The starting design was a 63-residue helical minibinder, set against a phage adaptor protein from the Rhizobium/Agrobacterium group.

Target sequence: MIATCAELIASVKDYSLRTDAPVEMLIQLAESEIAPMIKHYKALKTVDIPINANLTAPLPNDLHELRYVKVDNRNTKQVGVFGGVAPSSEVAFVVLDGLMHFSGYGELETAKVVYWSKIPALNASNPTNWLLTDYPSVYLYATLVQLYRWARDIDGEASASASLGQAMSALVIDDKRYNQSGTGYTFGGVDGW

Starting design: SYEEELEKELAYLDFLERILKILEKKVGGSKKIEYAIMRLRMEEQEVRRRIEMYRRKIAASNQ

Co-folded model of the target and the binder:
């Protein structure tokens, strides 16, 4: 059972039969590689953020990717300053400097932000997260990929990469089944009732 | 109504000016930012023309 960062470290050492690897650093590298790839229902959060008088609201500190934003139950459109900003009869926003900047007529009071959160990094102060709890093989094989790369073990890296791919596929399939089967309704979940 | 459309354009103009203020503080190293500023200023000019048009139509309706 791999339930904690300490158990992950021990499991990586046992699996690789190595005691000389900097496993804590390799976990950080593994997290850097896999984190951008993870958009999963267990990372999904909803927060209500007040819109201030200059029509801005801060992004959540743990934001990985926005799913959508509603302002006072009105749909919004995220627009980009580099790709074009077009007139809209709906509420629009652009993200600059960690803030959402809103455009729209009428009163804009509260932004309901639905987003995929960052997975908190594992370390001694933060010994577990949902990814380790529910998908320990993803953490194990992602760390082993980094270990074998560090050790320049081409065969070990190839094998660990294949196992990581299978573990990631299982994670993606679980998310897909959750979204397709209507299990997106949870008690006190993302949208509530 | 022309009043409702004017309100929407005024909100959009305010949005463009707020974004331009932020981007203008970042000038000095990125051609992407300079291009975005130029494009947003061109859009601002078009918005100002539409605002003037709606104000004229509202004034004519109040005759």
């Amino acid at each position: 059972m791999i339930a904690t960062c300490a158990e992950l470290i021990a499991s990586v050492k046992d699996y690789s039969l190595r005691t000389d690897a900097p496993v804590e650093m390799l976990i950080q590298l593994a997290e850097s590689e896999i984190a951008p790839m993870i958009k999963h229902y267990k990372a999904l959060k909803t927060v209500d953020i007040p819109i201030n008088a200059n029509l801005t609201a801060p992004l959540p500190n743990d934001l990985h990717e926005l799913r959508y934003v509603k302002v006072d139950n009105r749909n919004t459109k995220q627009v980009g300053v580099f790709g074009g900003v077009a007139p809209s009869s709906e509420v629009a926003f652009v993200v600059l400097d960690g803030l959402m900047h809103f455009s729209g007529y009428g009163e804009l009071e509260t932004a309901k932000v639905v987003y995929w959160s960052k997975i908190p990094a594992l370390n001694a102060s933060n010994p577990t997260n949902w990814l380790l709890t529910d998908y320990p093989s993803v953490y194990l094989y992602a760390t082993l990929v980094q270990l074998y790369r560090w050790a320049r073990d081409i065969d070990g890296e190839a094998s660990a990469s294949a196992s990581l791919g299978q573990a990631m596929s299982a994670l993606v399939i679980d998310d897909k089944r959750y979204n397709q089967s209507g299990t997106g309704y949870t008690f006190g979940g993302v949208d509530g009732w | 109504s022309y009043e409702e459309e004017l309100e929407k354009e005024l909100a959009y103009l305010d949005f463009l000016e707020r974004i331009l203020k932020i981007l203008e503080k970042k000038v000095g190293g990125s051609k992407k930012i300079e291009y975005a500023i130029m494009r947003l200023r061109m859009e601002e000019q078009e918005v100002r023309r539409r605002i003037e048009m709606y104000r004229r139509k509202i004034a004519a309706s109040n005759q």

The binder's first helix made most of the contacts. Its E7, K8 and A11 gathered around target Y105, while Y12 lay against the target loop at V85 and P87. Binder F15, I19 and I22 covered a strand surface that included target V94, L96 and H101. Binder R18 hydrogen-bonded to the backbone of target F102, and K26 formed a salt bridge with target D97. From the second helix, K32 and A36 met target F82.

All structures and binding outcomes here were computed, and none was measured. Each mutant was built on and compared with the incumbent, the best design up to that point.

## Mutant 1: K8F and E34K

Adding K8F and E34K was predicted to weaken binding. F8 kept the lysine's contact with target Y105 and reached S88 and S89, but binder K32 left target F82. Position 34 had no stable contact in either form, so an indirect effect of its charge reversal remained possible.

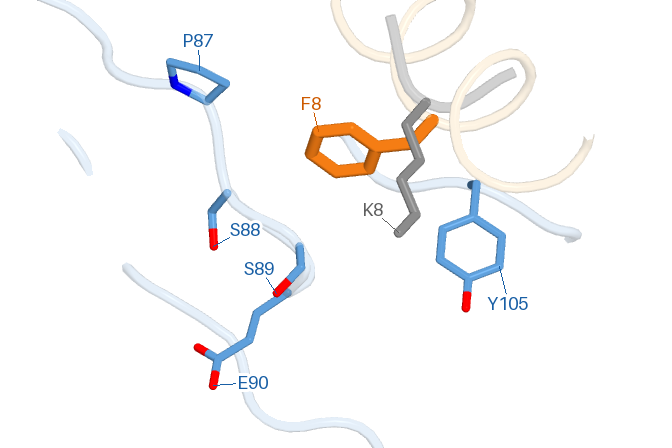
K8F beside target S88, S89 and Y105, with the old side chain gray, the new one orange and target residues blue. Throughout, dashed lines are the polar contacts of just the one model drawn; the text counts only contacts that most of the models share.

## Mutant 2: R18Q and R39H

The binder with R18Q and R39H was expected to bind far less avidly than the incumbent. It could not be placed reliably on the target. R18 had rested on target L55 and bonded to the F102 backbone, whereas R39 had only grazed target F82, G83 and G84. Losing the long hydrogen-bond donor at 18 seemed the likelier cause.

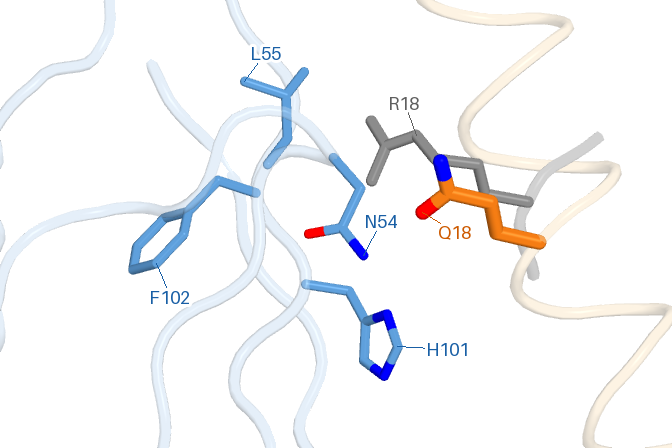
R18Q with target N54, L55, H101 and F102.

## Mutant 3: E7I and A36L

Against the incumbent, the mutant with E7I and A36L was the weaker predicted binder. I7 still met target Y105, and L36 added target V81 to the alanine's contact with F82. The contacts did not explain the decline.

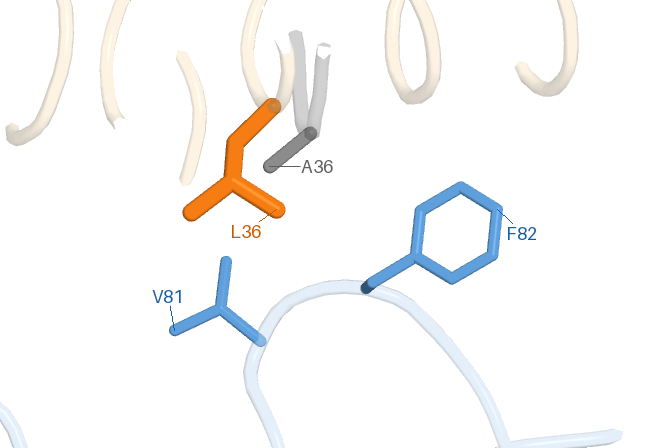
A36L near target V81 and F82.

## Mutant 4: K8Q and K26T

In predicted binding, K8Q and K26T made the binder inferior to the incumbent. Q8 retained target Y105 and picked up S89. The short, neutral T26 gave up the salt bridge to target D97, a plausible source of the loss.

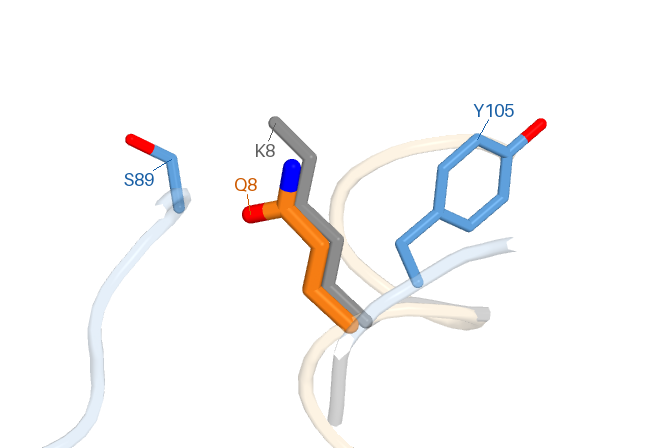
K8Q beside target S89 and Y105.

## Mutant 5: Y12V and D14N

Adding Y12V and D14N was predicted to make binding much tighter, and this mutant became the incumbent. Y12 had bonded to the backbone of target V85 and lain against V85 and P87. V12 met target S88 instead, and binder E43 now reached V85. Position 14 only brushed target L55, before and after. A smaller side chain at 12 may have let the helices settle against the loop, although removing the charge at 14 could also have helped.

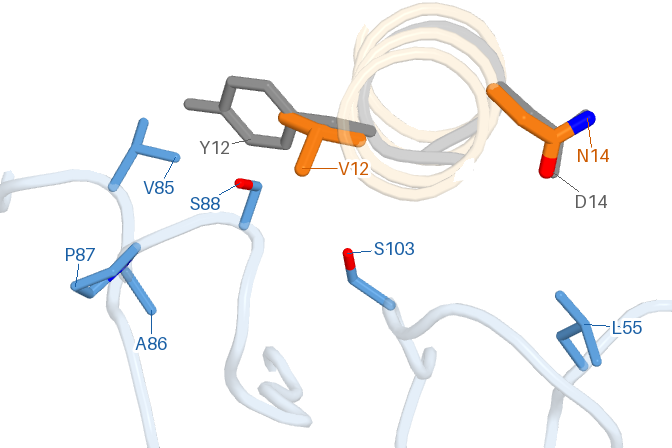
Y12V and D14N with target L55 and the V85 to S88 loop.

## Mutant 6: R18L and I22H

With R18L and I22H, the binder was expected to bind far less avidly than the incumbent. L18 moved to target L96 and H101, abandoning L55 and the F102 hydrogen bond, which a leucine side chain cannot make. H22 stayed on target L96, but binder I19 lost both L96 and H101. Both replacements of R18 had now accompanied large losses, suggesting that it held the helix in position.

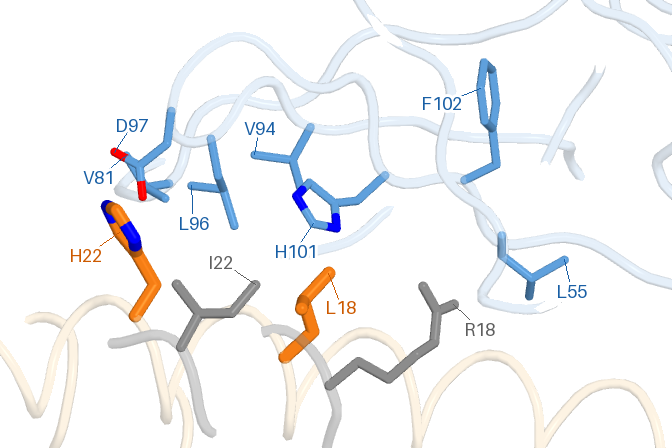
R18L and I22H with target L55, L96, H101 and F102.

## Mutant 7: K32L and E43D

Set against the incumbent, the mutant with K32L and E43D had about the same predicted affinity and was not kept. L32 still met target F82 and D43 still met V85, so these contacts appeared tolerant of different side chains.

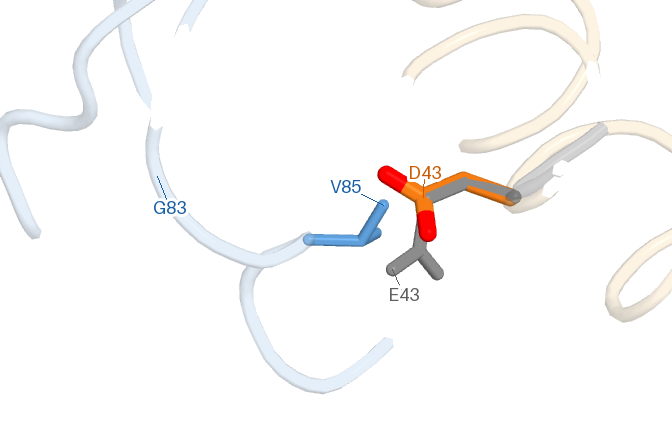
E43D near target G83 and V85.

## Mutant 8: V12I and I22R

V12I and I22R left the binder inferior to the incumbent in modelled binding. I12 kept target S88, while R22 kept L96 and added H101 and a salt bridge to D97. The extra contacts brought no net benefit, perhaps because of added bulk at 12 or the cost of putting a charge against target L96.

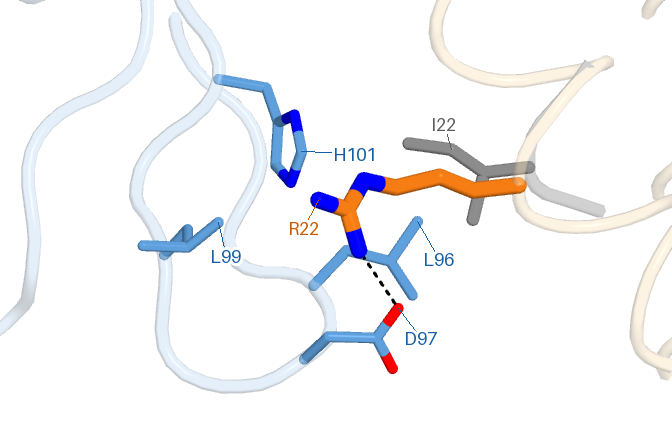
I22R among target L96, D97, L99 and H101.

## Mutant 9: K8Y and L23V

Adding K8Y and L23V was predicted to weaken binding sharply. Y8 kept target S88 and Y105 and bonded to the A86 backbone, while V23 lost the leucine's faint contact with target V81. Binder V12 left target S88, and I19 left L96 and H101. The new hydrogen bond may have come at the price of a poorly seated helix.

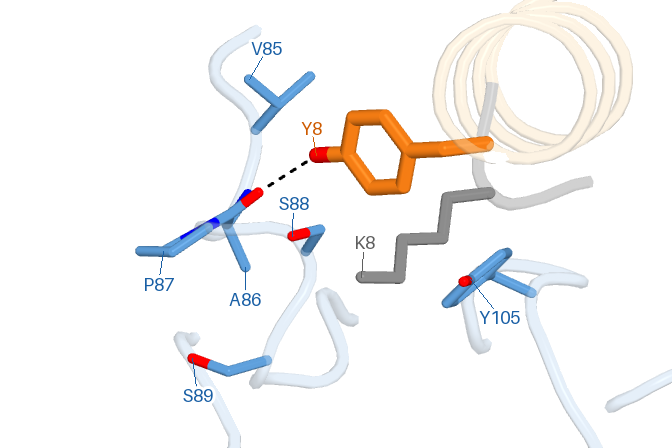
K8Y with target A86, S88 and Y105.

## Mutant 10: V12Y and E43Q

The binder with V12Y and E43Q was expected to bind much less avidly than the incumbent. The restored tyrosine met target S88 and bonded to the A86 backbone, but Q43 kept only a marginal contact with V85, and binder A11 lost target G104. Since N14 was still present, this supported a preference for valine at 12, though E43Q clouded the comparison.

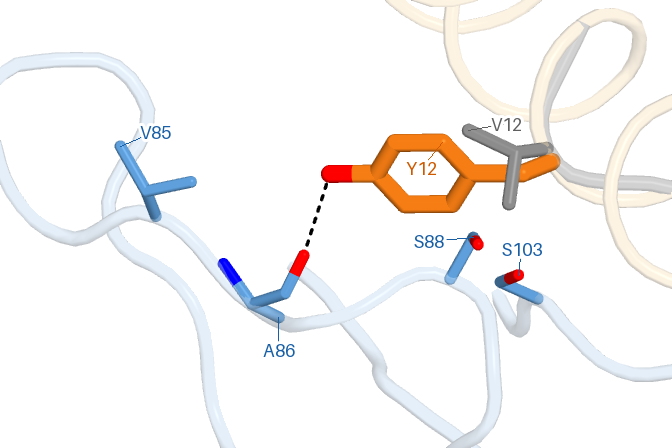
V12Y with target V85, A86, S88 and S103.

## Mutant 11: I19W and A36S

Compared with the incumbent, the mutant with I19W and A36S was a far weaker predicted binder. W19 retained target V94, L96 and H101, and also reached V81 and bonded to its backbone. S36 stayed on target F82. Binder I22, however, came off target L96, suggesting that the large indole crowded this surface.

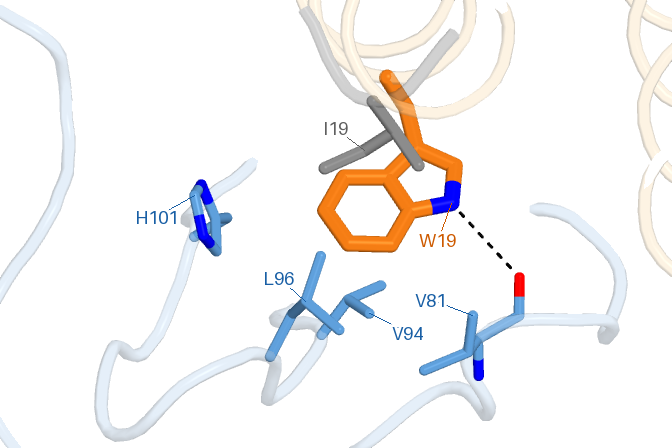
I19W among target V81, V94, L96 and H101.

## Mutant 12: K8F and K21P

In predicted binding, K8F and K21P made the binder superior to the incumbent, which this mutant replaced. F8 kept target S88 and exchanged Y105 for E90. Binder V12 shifted from target S88 to P87, and F15 gained V81 and P87, while K32 and E43 left target F82 and V85, respectively.

Position 21 had no stable target contact before or after, but proline tends to bend a helix and may have altered the fit. K8F had also appeared in mutant 1, with the opposite outcome, so any benefit probably depended on the surrounding sequence.

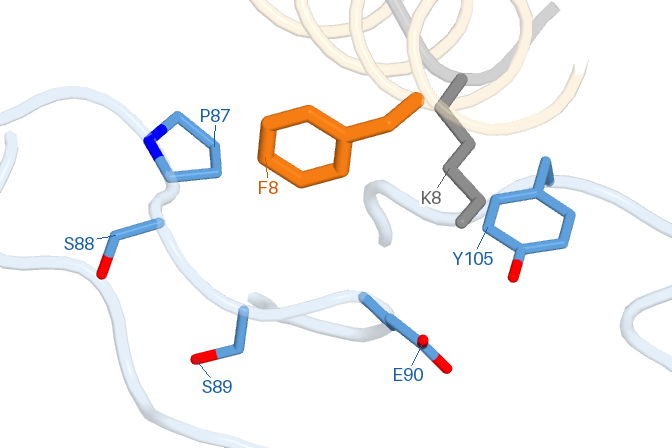
K8F with target P87, S88, E90 and Y105.

## Mutant 13: R39F and L40K

Adding R39F and L40K was predicted to make binding much weaker. Position 39 moved from target G84 to F82. L40 had covered target V81, G84 and V85, whereas K40 lay against V81 alone and bonded to the V81 and G83 backbones. Binder F15 also lost target V81. Polar bonds were apparently a poor exchange for the leucine's nonpolar fit.

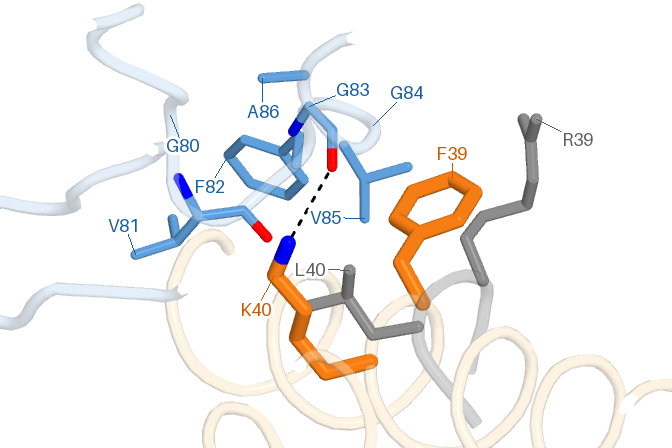
R39F and L40K along target G80 to A86.

## Mutant 14: I19E and K26R

With I19E and K26R, the binder was expected to bind far less avidly than the incumbent. No dependable binding arrangement emerged. I19 had sat among target V81, L96 and H101, where burying a carboxylate would be costly. That seemed the likelier problem, since R26 preserved the positive charge that had paired with target D97.

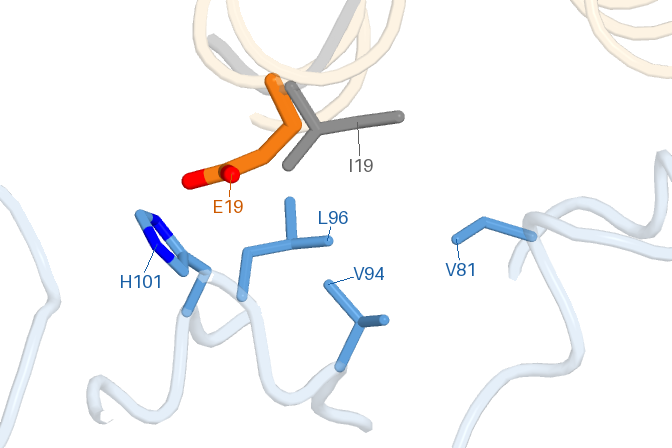
I19E, laid onto the incumbent's pose, with target V81, V94, L96 and H101.

## Mutant 15: E7Q and I33L

The mutant with E7Q and I33L roughly matched the incumbent in predicted affinity and was not carried forward. Q7 kept target Y105 and L33 kept F82. These conservative substitutions seemed tolerated, despite some reshuffling of contacts elsewhere.

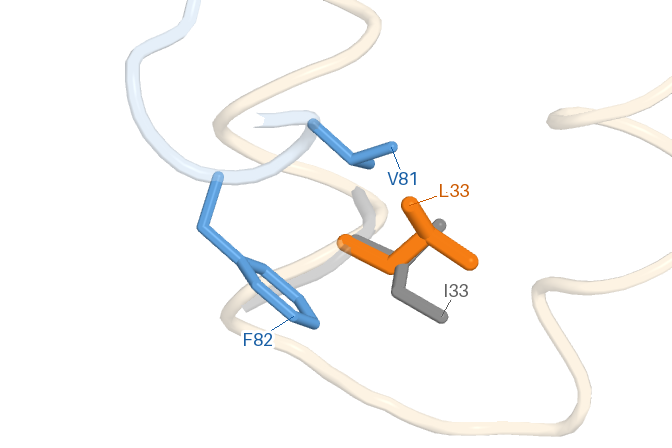
I33L beside target V81 and F82.

## Mutant 16: V12S and L40I

V12S and L40I made the binder far inferior to the incumbent in modelled binding. S12 lost target P87 and only grazed V85 and S103. I40 lost target G84 and V85, retaining just a trace of contact with V81. Serine was probably too small and polar, and isoleucine the wrong shape, though their effects could not be separated.

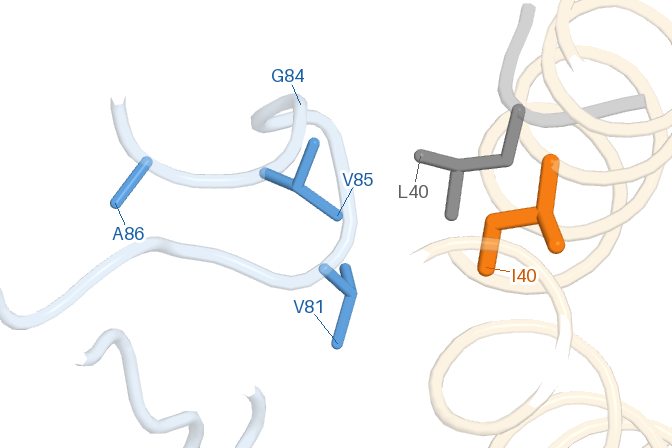
L40I with target V81, G84, V85 and A86.

## Mutant 17: I33V and L40F

Adding I33V and L40F was predicted to weaken binding. V33 stayed on target F82, and F40 kept V81, G84 and V85. However, binder F15 lost target V81 and F102, and L23 lost F82. The larger ring at 40 may have disturbed its neighbours' packing.

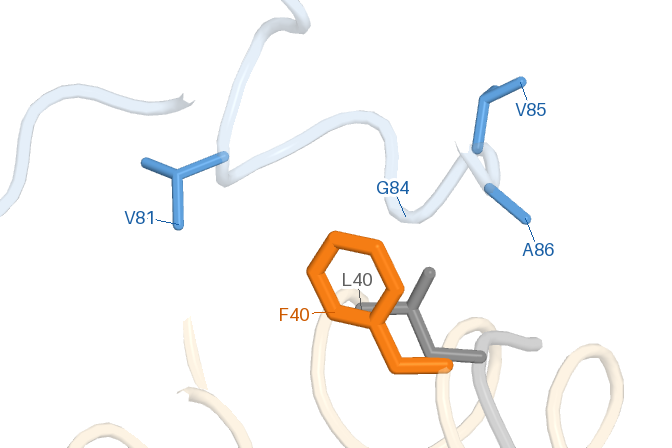
L40F with target V81, G84, V85 and A86.

## What the target favored

The best design was mutant 12, carrying K8F, Y12V, D14N and K21P. It had a confidently modelled interface and was predicted to bind far better than the start.

Final design: SYEEELEFELAVLNFLERILPILEKKVGGSKKIEYAIMRLRMEEQEVRRRIEMYRRKIAASNQ

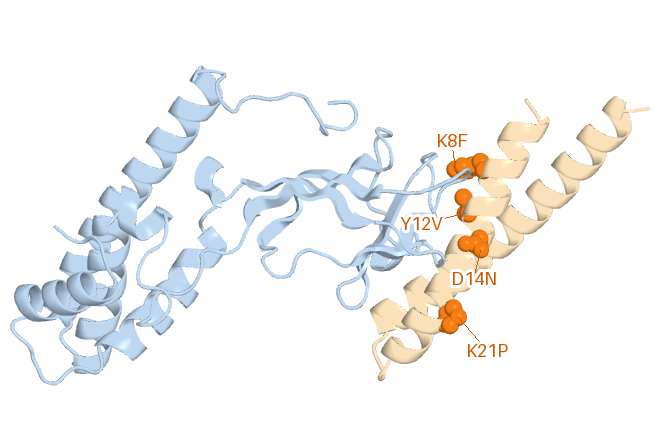
The final complex, with the target pale blue, the binder pale orange and side chains changed from the start as orange spheres.

Because substitutions came in pairs, preferences at single positions remained inferences. The predictions favored a nonpolar centre, with binder F15, I19 and I22 covering the target surface formed by V81, V94, L96 and H101. Binder F15 was never varied, but it had the broadest reach. Alongside, they favored R18 for the target F102 backbone and K26 for target D97.

At the target loop, the predictions favored a compact valine at binder position 12 against P87, and leucine at 40 against V81, G84 and V85. They favored F8 near target S88 and E90 only in the background containing V12, N14 and P21. Binder positions 7, 32, 33 and 43 accepted some substitutions with little predicted change.

The predictions argued against replacing R18, putting charge or a bulky ring at 19, and changing the size or shape of V12 or L40. New hydrogen bonds and salt bridges repeatedly appeared in weaker predicted binders, so the models favored preserving the close nonpolar fit over adding polar contacts.